Scientist: What surface does the antibody cover on this target, a recombinase family protein from Kribbella?

Colleague: A patch made of helices, a loop and part of a strand. The structures we discuss are predicted, and every verdict on binding is computed from them rather than measured.

Scientist: Here are the sequences, with residues numbered sequentially along each chain.

Target: MTIIHGEIMEIKKPTRPFVAIYLRELKPMTASEMAHATSFLMTRARRRGFNPDEVEIFVEKLETAPAAFQKMADKLTERGERVMMIPSIKDLDGLGSPPLAVIEALTADRVEVLITGPVT

Starting antibody: VH: EVQLVESGGGLVQPGGSLRLSCAASGFTFSDSAMHWVRQAPGKGLEWVAYIDIEGDSKYYADSVKGRFTISADTSKNTAYLQMNSLRAEDTAVYYCARNDYKKPSAAFFYWGQGTLVTVSS VL: DIQMTQSPSSLSASVGDRVTITCRASQSRFITLAWYQQKPGKAPKLLIYSTDKLQSGVPSRFSGSRSGTDFTLTISSLQPEDFATYYCQQFGITPFTFGQGTKVEIK

Structure prediction before any mutation:
């Protein structure tokens, strides 16, 4: 139920999922490198038909892990359709569990995990 | 055929050290994680540590942090548990265990038969 | 840490009985379970992985299920060879904690 300017109405919502992109920044990236990585990943999301307004990139540094992952997980679990994109399985390293256990747990919570390939 | 064989257990005094080995065969060693699990006599199972062999990630139970170090040598298909500053409560059968890289699961599909560590004066 | 509360600690049942063992997790998000059987003097053996998937070679009388934070191992018709201790183990975040164990005795 959505309230718009003093009128309560139910807006017919599109069935597009929220898409979380998980990006590891293990070494500091320049603004140019970050812009390139962001553009590459958004292009991969658009090629899959995802709405860019429903895509969010979560950047995880070595020293922050797993804080960005947990924030991403919180947002994913607020949605009915849940999609996560990562460049490779190795991007799940260092999160407190082996990458395979992380994927197994995400799948158990109905998160679709998609692998884009490394940023080029 | 997959096999895990632990070795290096024995009797040691409190404050002493031991190194356990887990030799793996019948498997591509680098495609999985290796775990250590211990069981005190007459007690339940306690997860101790793991190493993700490719990812170089290591994790420890709080009860052993700072005293135990897990490592692996991929050329020998062997994982190790270096145990320092041993205490009586570390007395247990130590098992190595691992997942099956062909399965989408981290569960322990393979277990060794265990090696006994006794810490007593 | 994720706490695993396993119950009962022991039970006795007759051959042919339906047996259930429960593990309750302290959280429900991003957690799966494995179930293991351990006989005296032996290493544990995997029965169930990913909460409800039967390991190869394990009889179909064993099954796993989940409702919220409650995970259940069921033996639909207990056999004499099922005398053992059973453990759950969670795979959410380290430490990968085990339940306390359930000793199953055949009357």
């Amino acid at each position: 139920m959505t309230i718009i300017h003093g009128e309560i109405m139910e807006i017919k919502k599109p069935t597009r999922p929220f898409v979380a992109i998980y990006l590891r920044e293990l070494k500091p990236m320049t603004a140019s490198e970050m812009a390139h990585a962001t553009s590459f990943l958004m292009t991969r999301a658009r090629r899959r038909g995802f709405n860019p307004d429903e895509v969010e990139i979560f950047v995880e540094k070595l020293e922050t892990a797993p804080a960005a992952f947990q924030k991403m997980a919180d947002k994913l679990t607020e949605r009915g359709e849940r999609v996560m994109m990562i460049p490779s399985i190795k991007d799940l390293d260092g999160l407190g569990s082996p990458p395979l256990a992380v994927i197994e747990a995400l799948t158990a919570d109905r998160v679709e995990v998609l692998i884009t390939g490394p940023v080029t | 055929e997959v096999q895990l064989v632990e070795s290096g257990g024995g009797l040691v005094q409190p404050g002493g050290s031991l190194r356990l080995s887990c030799a793996a065969s019948g498997f591509t060693f680098s495609d999985s994680a290796m775990h250590w699990v211990r069981q005190a006599p007459g007690k339940g199972l306690e997860w101790v540590a793991y190493i993700d062999i490719e990812g170089d990630s290591k994790y420890y139970a709080d009860s052993v942090k700072g005293r135990f170090t897990i490592s692996a040598d991929t050329s020998k298909n062997t994982a190790y548990l270096q145990m320092n500053s041993l205490r009586a409560e570390d007395t247990a059968v130590y098992y190595c265990a691992r997942n099956d890289y062909k399965k989408p699961s981290a569960a322990f599909f393979y277990w060794g038969q265990g090696t006994l560590v006794t810490v007593s004066s | 840490d994720i706490q695993m509360t396993q119950s009962p600690s022991s039970l006795s049942a007759s051959v042919g009985d339906r047996v259930t063992i429960t593990c309750r997790a302290s959280q429900s998000r991003f957690i799966t379970l494995a179930w293991y059987q351990q006989k005296p003097g032996k290493a544990p053996k995997l029965l169930i992985y990913s909460t409800d998937k039967l390991q190869s070679g394990v009889p179909s009388r064993f099954s796993g299920s989940r409702s919220g934070t409650d995970f259940t191992l069921t033996i639909s018709s207990l056999q004499p060879e099922d005398f053992a201790t059973y453990y759950c183990q969670q795979f959410g975040i380290t430490p990968f904690t085990f339940g306390q164990g359930t000793k199953v005795e055949i009357k």

The first candidate has F to S at light-chain position 30, in CDR-L1. What does the phenylalanine touch?

Colleague: That is unclear, because the starting antibody has no reliable placement on the target. Predicted binding is weaker with serine. This candidate cannot be placed either, so contacts offer no explanation.

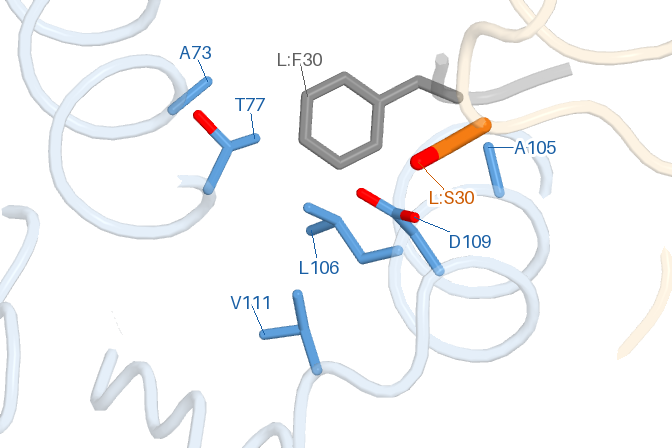
F to S at light-chain position 30 near target A73, T77, A105 and D109, with the old side chain gray, the new one orange and target residues blue. In every panel, a dashed line is a polar contact in that particular model; some don't hold up in repeat predictions, and the text doesn't count them.

Scientist: What about G to Y at heavy-chain position 55, with S to E at light-chain position 50 and F to Y at light-chain position 96?

Colleague: These sit in CDR-H2, CDR-L2 and CDR-L3, with no established partners. Together they are predicted to weaken binding. The pose stays uncertain, and no single edit can be blamed.

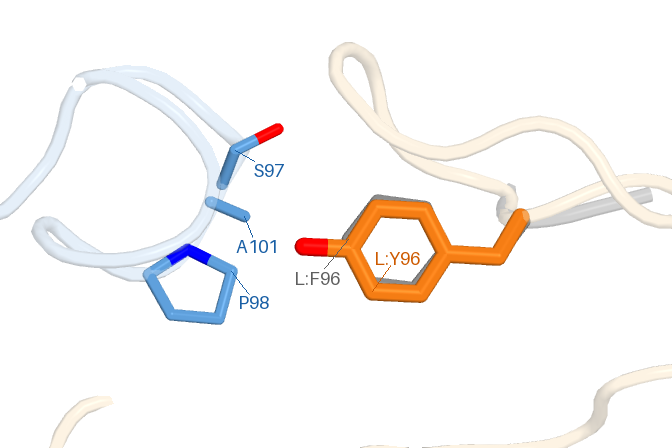
F to Y at light-chain position 96, with target S97, P98 and A101.

Scientist: Suppose we take S to L at heavy-chain position 105, in CDR-H3, plus S to K at light-chain position 50 and F to W at light-chain position 96?

Colleague: Again the original contacts are unknown, and predicted affinity is lower. All three side chains grow, but without a trustworthy pose I cannot say whether crowding is the cause.

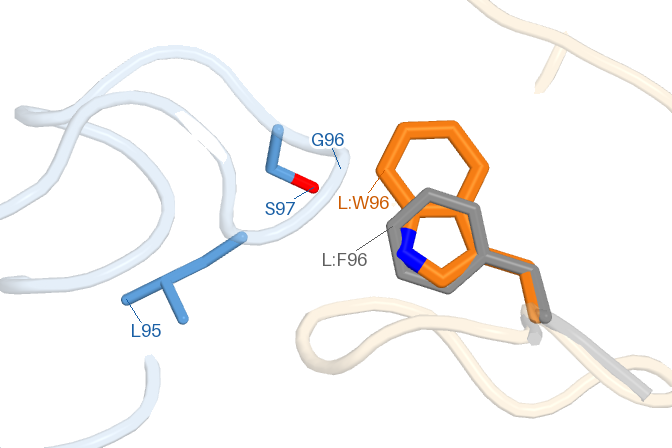
F to W at light-chain position 96, with the old binder laid onto the new pose beside target L95, G96 and S97.

Scientist: How does F to N at light-chain position 30 fare?

Colleague: Replacing that same phenylalanine is predicted to be damaging, and the antibody remains unplaced. Serine and asparagine are both smaller and polar, so hydrophobic bulk may help here in the starting design.

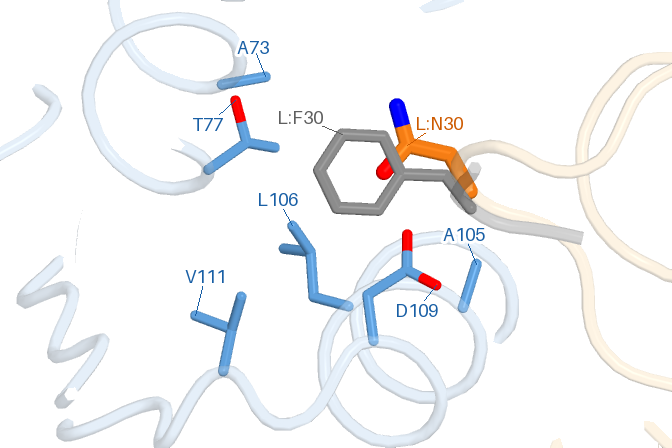
F to N at light-chain position 30, near target A73, T77, A105 and D109.

Scientist: And a light-chain set: F to T at position 30, I to L at position 31 and F to H at position 91?

Colleague: None of the old residues has a dependable contact. Predicted binding is weaker, still with no settled pose. That fits the other polar replacements at position 30, though three edits share the result. The starting design remains the current lead.

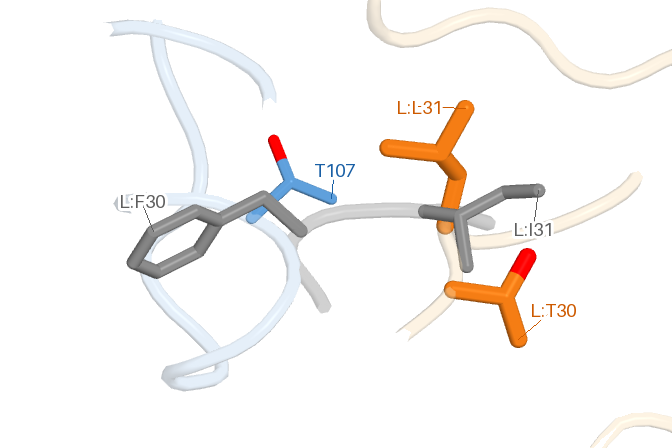
F to T at light-chain position 30 and I to L at position 31, with the old binder laid onto the new pose near target T107.

Scientist: What happens with P to L at heavy-chain position 104?

Colleague: This CDR-H3 proline has no known partner. The edit is predicted to strengthen binding, and the candidate becomes the current lead. A credible pose now appears, with the leucine against target L100. It probably offers hydrophobic surface that proline cannot reach out with, and removing the ring may also free the backbone.

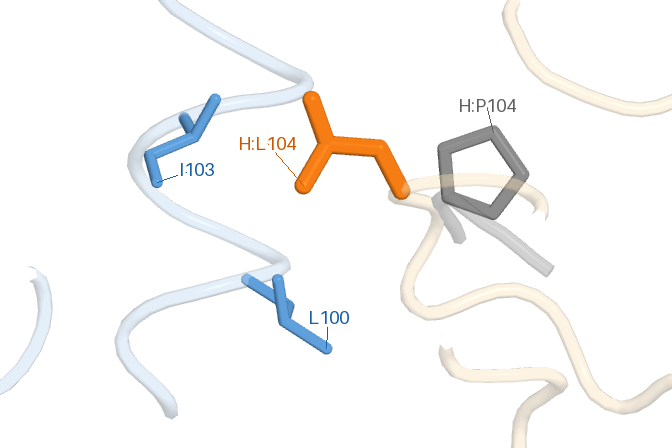
P to L at heavy-chain position 104, with target L100 and I103.

Scientist: Next door, what about K to G at heavy-chain position 103?

Colleague: The lysine makes no consistent contact with the target. Even so, predicted affinity is lower, and the pose becomes uncertain again. Contacts don't explain this; glycine may make CDR-H3 too flexible to present its leucine.

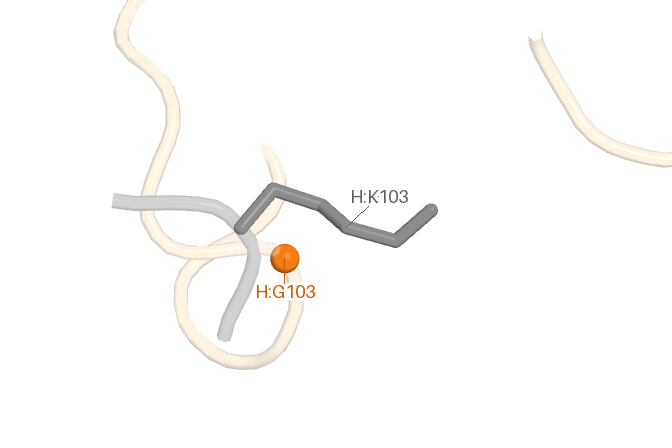
K to G at heavy-chain position 103, with the variant laid onto the earlier pose and no target residue close enough to draw.

Scientist: And R to S at light-chain position 29?

Colleague: In the current lead, this CDR-L1 arginine forms a salt bridge with target D74 and rests against T77. The edit is predicted to weaken binding, and no reliable placement survives. Serine has neither the charge nor the reach, so this pose may depend on the arginine as an anchor.

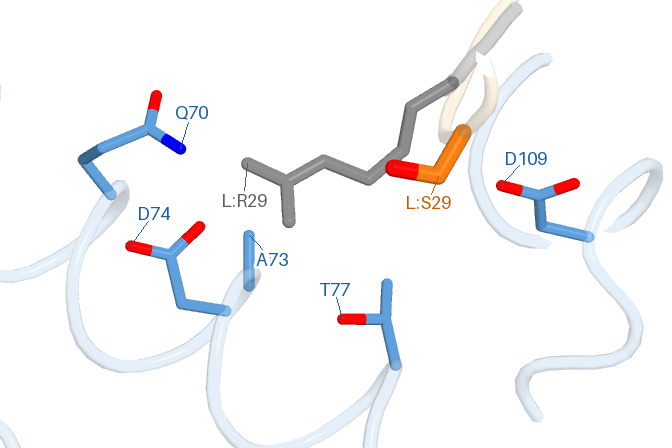
R to S at light-chain position 29, with target D74 and T77 among the residues drawn.

Scientist: Now a light-chain combination: F to N at position 30, I to K at position 93 and T to Y at position 94. What is being replaced?

Colleague: Light-chain F30 lies against target A73, T77, A105, L106 and D109, with a backbone hydrogen bond to D109. Light-chain I93 and T94 both touch target G96, and T94 also hydrogen-bonds to its backbone. Predicted binding is about the same, so the current lead stays.

The asparagine only grazes target A105, the lysine brushes S97, and the tyrosine rests on G96. Light-chain R29 and heavy-chain Y59 lose contacts too. However, heavy-chain N99 and A106 gain target L100, and heavy-chain Y101 gains I89. Extra CDR-H3 packing may offset the losses.

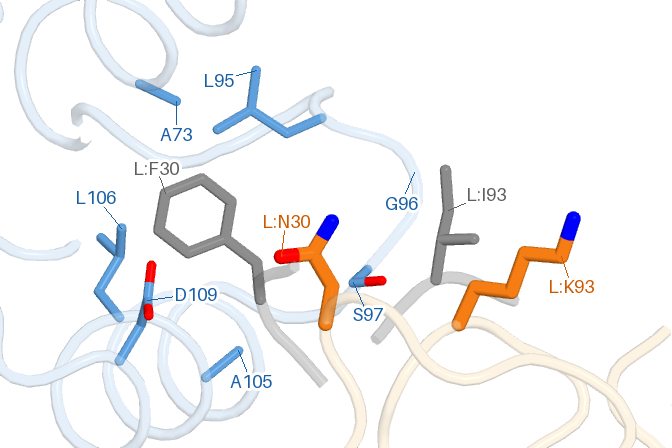
F to N at light-chain position 30 and I to K at position 93, with target G96, S97, A105 and D109.

Scientist: What about E to G at heavy-chain position 54?

Colleague: That CDR-H2 glutamate forms a salt bridge with target K90. Its removal is predicted to be tolerated, with no real change, and is not carried forward. Glycine makes no lasting contact, which suggests the bridge adds little in this pose, as is common when water can compete for the charges.

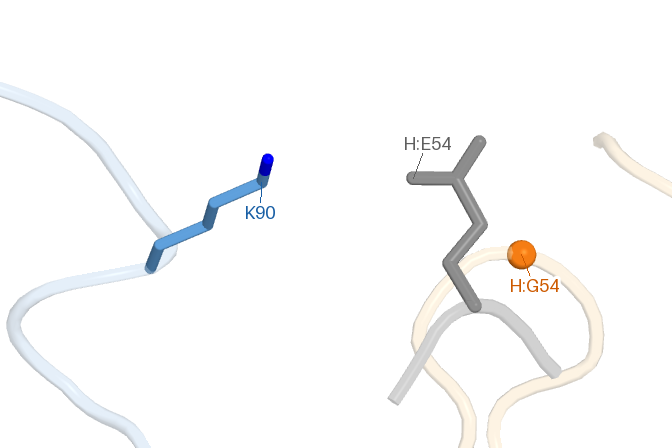
E to G at heavy-chain position 54, with target K90.

Scientist: And F to I at light-chain position 91, in CDR-L3?

Colleague: The phenylalanine only skims target A105. With isoleucine, predicted binding is much stronger, and this becomes the current lead. The new side chain packs against target E104 and the antibody shifts. Heavy-chain Y59 now lies on target S97 and P98 and hydrogen-bonds to the S97 backbone.

Heavy-chain A106 leaves target A101, and light-chain R29 leaves D74 and T77, so that salt bridge is not needed in every pose. The smaller, branched side chain probably lets the antibody settle better against the helix.

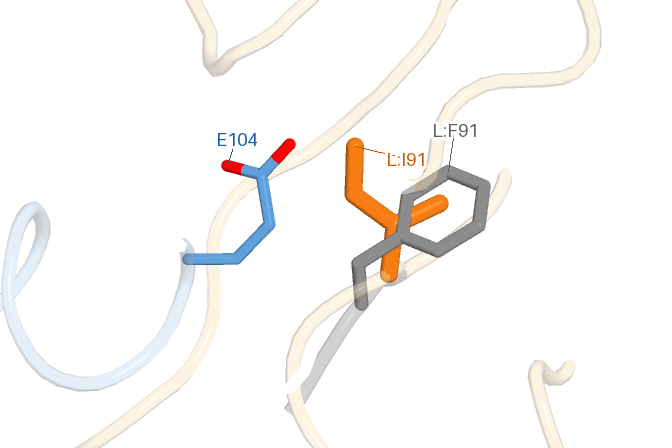
F to I at light-chain position 91, with the old binder laid onto the new pose beside target E104.

Scientist: Within heavy-chain CDR-H3, what about L to Y at position 104, S to N at position 105 and A to R at position 106?

Colleague: Heavy-chain L104 now sits against target I89, I103 and I115. Heavy-chain S105 hydrogen-bonds to target E104, while A106 touches L100 and E104 and bonds to E104 through its backbone. Predicted affinity is far lower, and the pose is no longer dependable. Larger, more polar residues probably disrupt this close fit, though their separate effects are unknown.

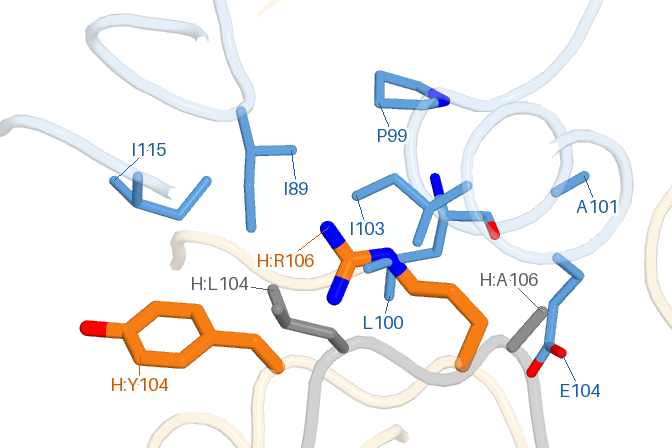
L to Y at heavy-chain position 104 and A to R at position 106, laid onto the earlier pose near target I89, L100, I103, E104 and I115.

Scientist: How about E to D at heavy-chain position 54?

Colleague: The glutamate still pairs with target K90. This edit is predicted to be severely damaging. Aspartate keeps the salt bridge, so the contacts don't account for it. Since glycine was tolerated in the earlier pose, the trouble may be specific to aspartate, perhaps a charge held too close to the loop backbone.

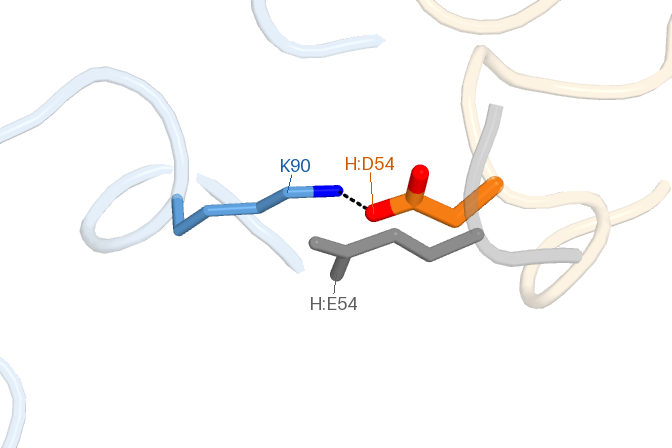
E to D at heavy-chain position 54, with target K90.

Scientist: And D to N at heavy-chain position 52?

Colleague: This CDR-H2 aspartate sits near target D93, putting like charges together. Predicted affinity is essentially unchanged, and the current lead stays. Asparagine hydrogen-bonds to D93, which looks more comfortable, but the repulsion may have cost little.

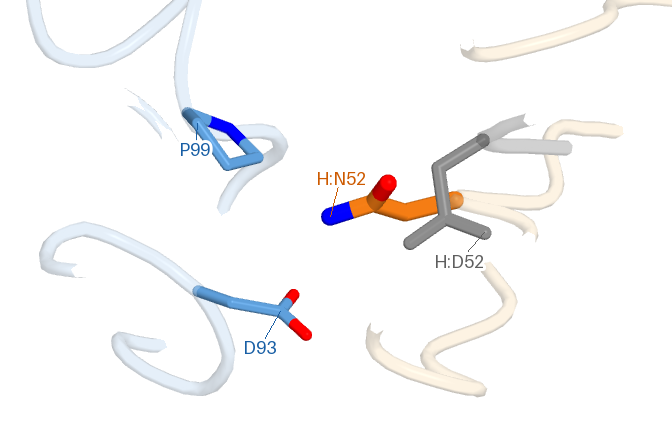
D to N at heavy-chain position 52, with target D93 and P99.

Scientist: What if E to D at heavy-chain position 54 comes with F to I at light-chain position 30 and S to I at light-chain position 50?

Colleague: Beforehand, the glutamate pairs with target K90, the phenylalanine touches A105, and the serine hydrogen-bonds to E104. The combination is predicted to weaken binding. The K90 and A105 contacts persist, but light-chain I50 only brushes target E104 and T107, and heavy-chain L104 loses I89. Giving up the hydroxyl may hurt, although the aspartate edit alone could explain a predicted loss.

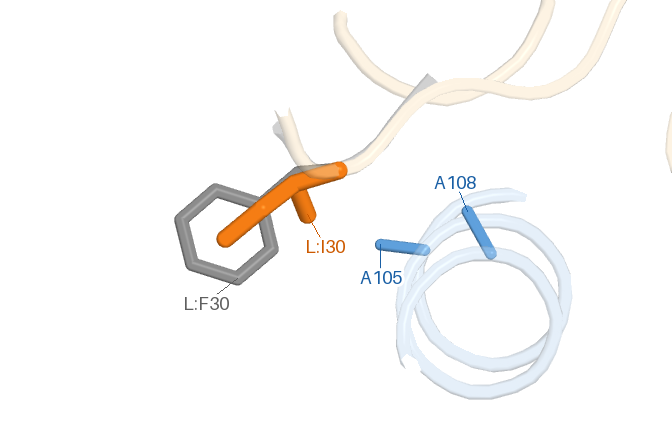
F to I at light-chain position 30, with target A105 and A108.

Scientist: Take D to N at heavy-chain position 52, G to S at heavy-chain position 55 and T to V at light-chain position 94. What then?

Colleague: The aspartate is near target D93, the glycine has no steady partner, and the threonine rests on P98. Together the edits are predicted to be advantageous, and all enter the current lead. Heavy-chain N52 lightly touches target D93 and P99, heavy-chain S55 grazes D93, and heavy-chain E54 adds packing against K90.

Valine keeps the P98 contact, and a nonpolar side chain plausibly suits that ring. The asparagine made no difference alone, so the gain probably involves the other edits, but I cannot separate them.

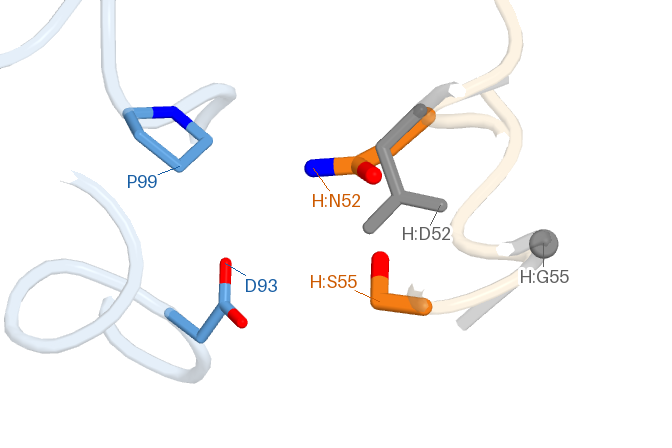
D to N at heavy-chain position 52 and G to S at position 55, with target D93 and P99.

Scientist: And A to D at heavy-chain position 107?

Colleague: This CDR-H3 alanine makes only glancing contact with target E104. Predicted binding is far weaker, with no reliable pose. Aspartate would put a negative charge beside that glutamate, probably upsetting the hydrogen bonds around it.

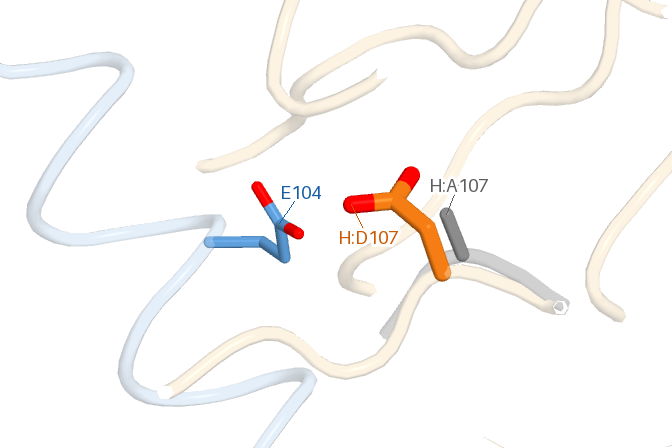
A to D at heavy-chain position 107, with the variant laid onto the earlier pose beside target E104.

Scientist: Which design comes out best overall?

Colleague: The one with heavy-chain N52, S55 and L104 and light-chain I91 and V94. Its predicted binding is much stronger than the start's, though confidence in the interface is only moderate.

Final antibody: VH: EVQLVESGGGLVQPGGSLRLSCAASGFTFSDSAMHWVRQAPGKGLEWVAYINIESDSKYYADSVKGRFTISADTSKNTAYLQMNSLRAEDTAVYYCARNDYKKLSAAFFYWGQGTLVTVSS VL: DIQMTQSPSSLSASVGDRVTITCRASQSRFITLAWYQQKPGKAPKLLIYSTDKLQSGVPSRFSGSRSGTDFTLTISSLQPEDFATYYCQQIGIVPFTFGQGTKVEIK

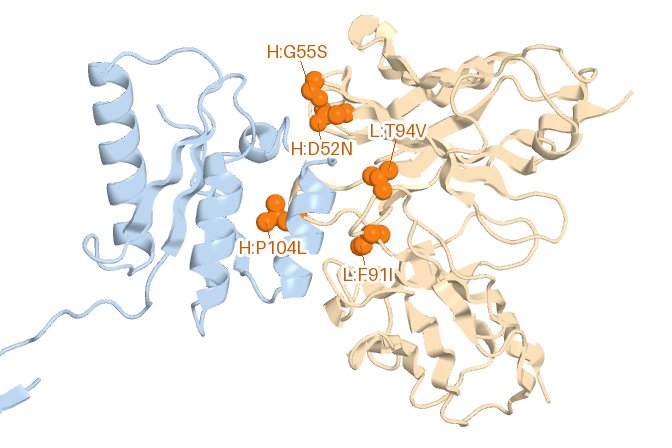
The whole final complex, with the target pale blue, the binder pale orange and side chains that differ from the start as orange spheres.

Scientist: So what does this target want from a binder?

Colleague: The predictions favor leucine at heavy-chain position 104 against target I89, I103 and I115, with heavy-chain N99, Y101 and A106 covering L100. Around target E104 they favor small, neutral hydrogen-bond donors: heavy-chain S105, the heavy-chain A106 backbone, and light-chain T32 and S50. Beside those, isoleucine suits light-chain position 91 better than phenylalanine. Target P98 takes aromatic or nonpolar partners, namely heavy-chain Y50 and Y59 and light-chain V94, while light-chain F96 and F30 cover target A101 and A105.

They argue against aspartate at heavy-chain positions 54 and 107, glycine at heavy-chain position 103, and making heavy-chain positions 104 to 106 bulkier together. A salt bridge at the edge is a poor guide by itself, since predicted binding can rise as one disappears and fall while another holds.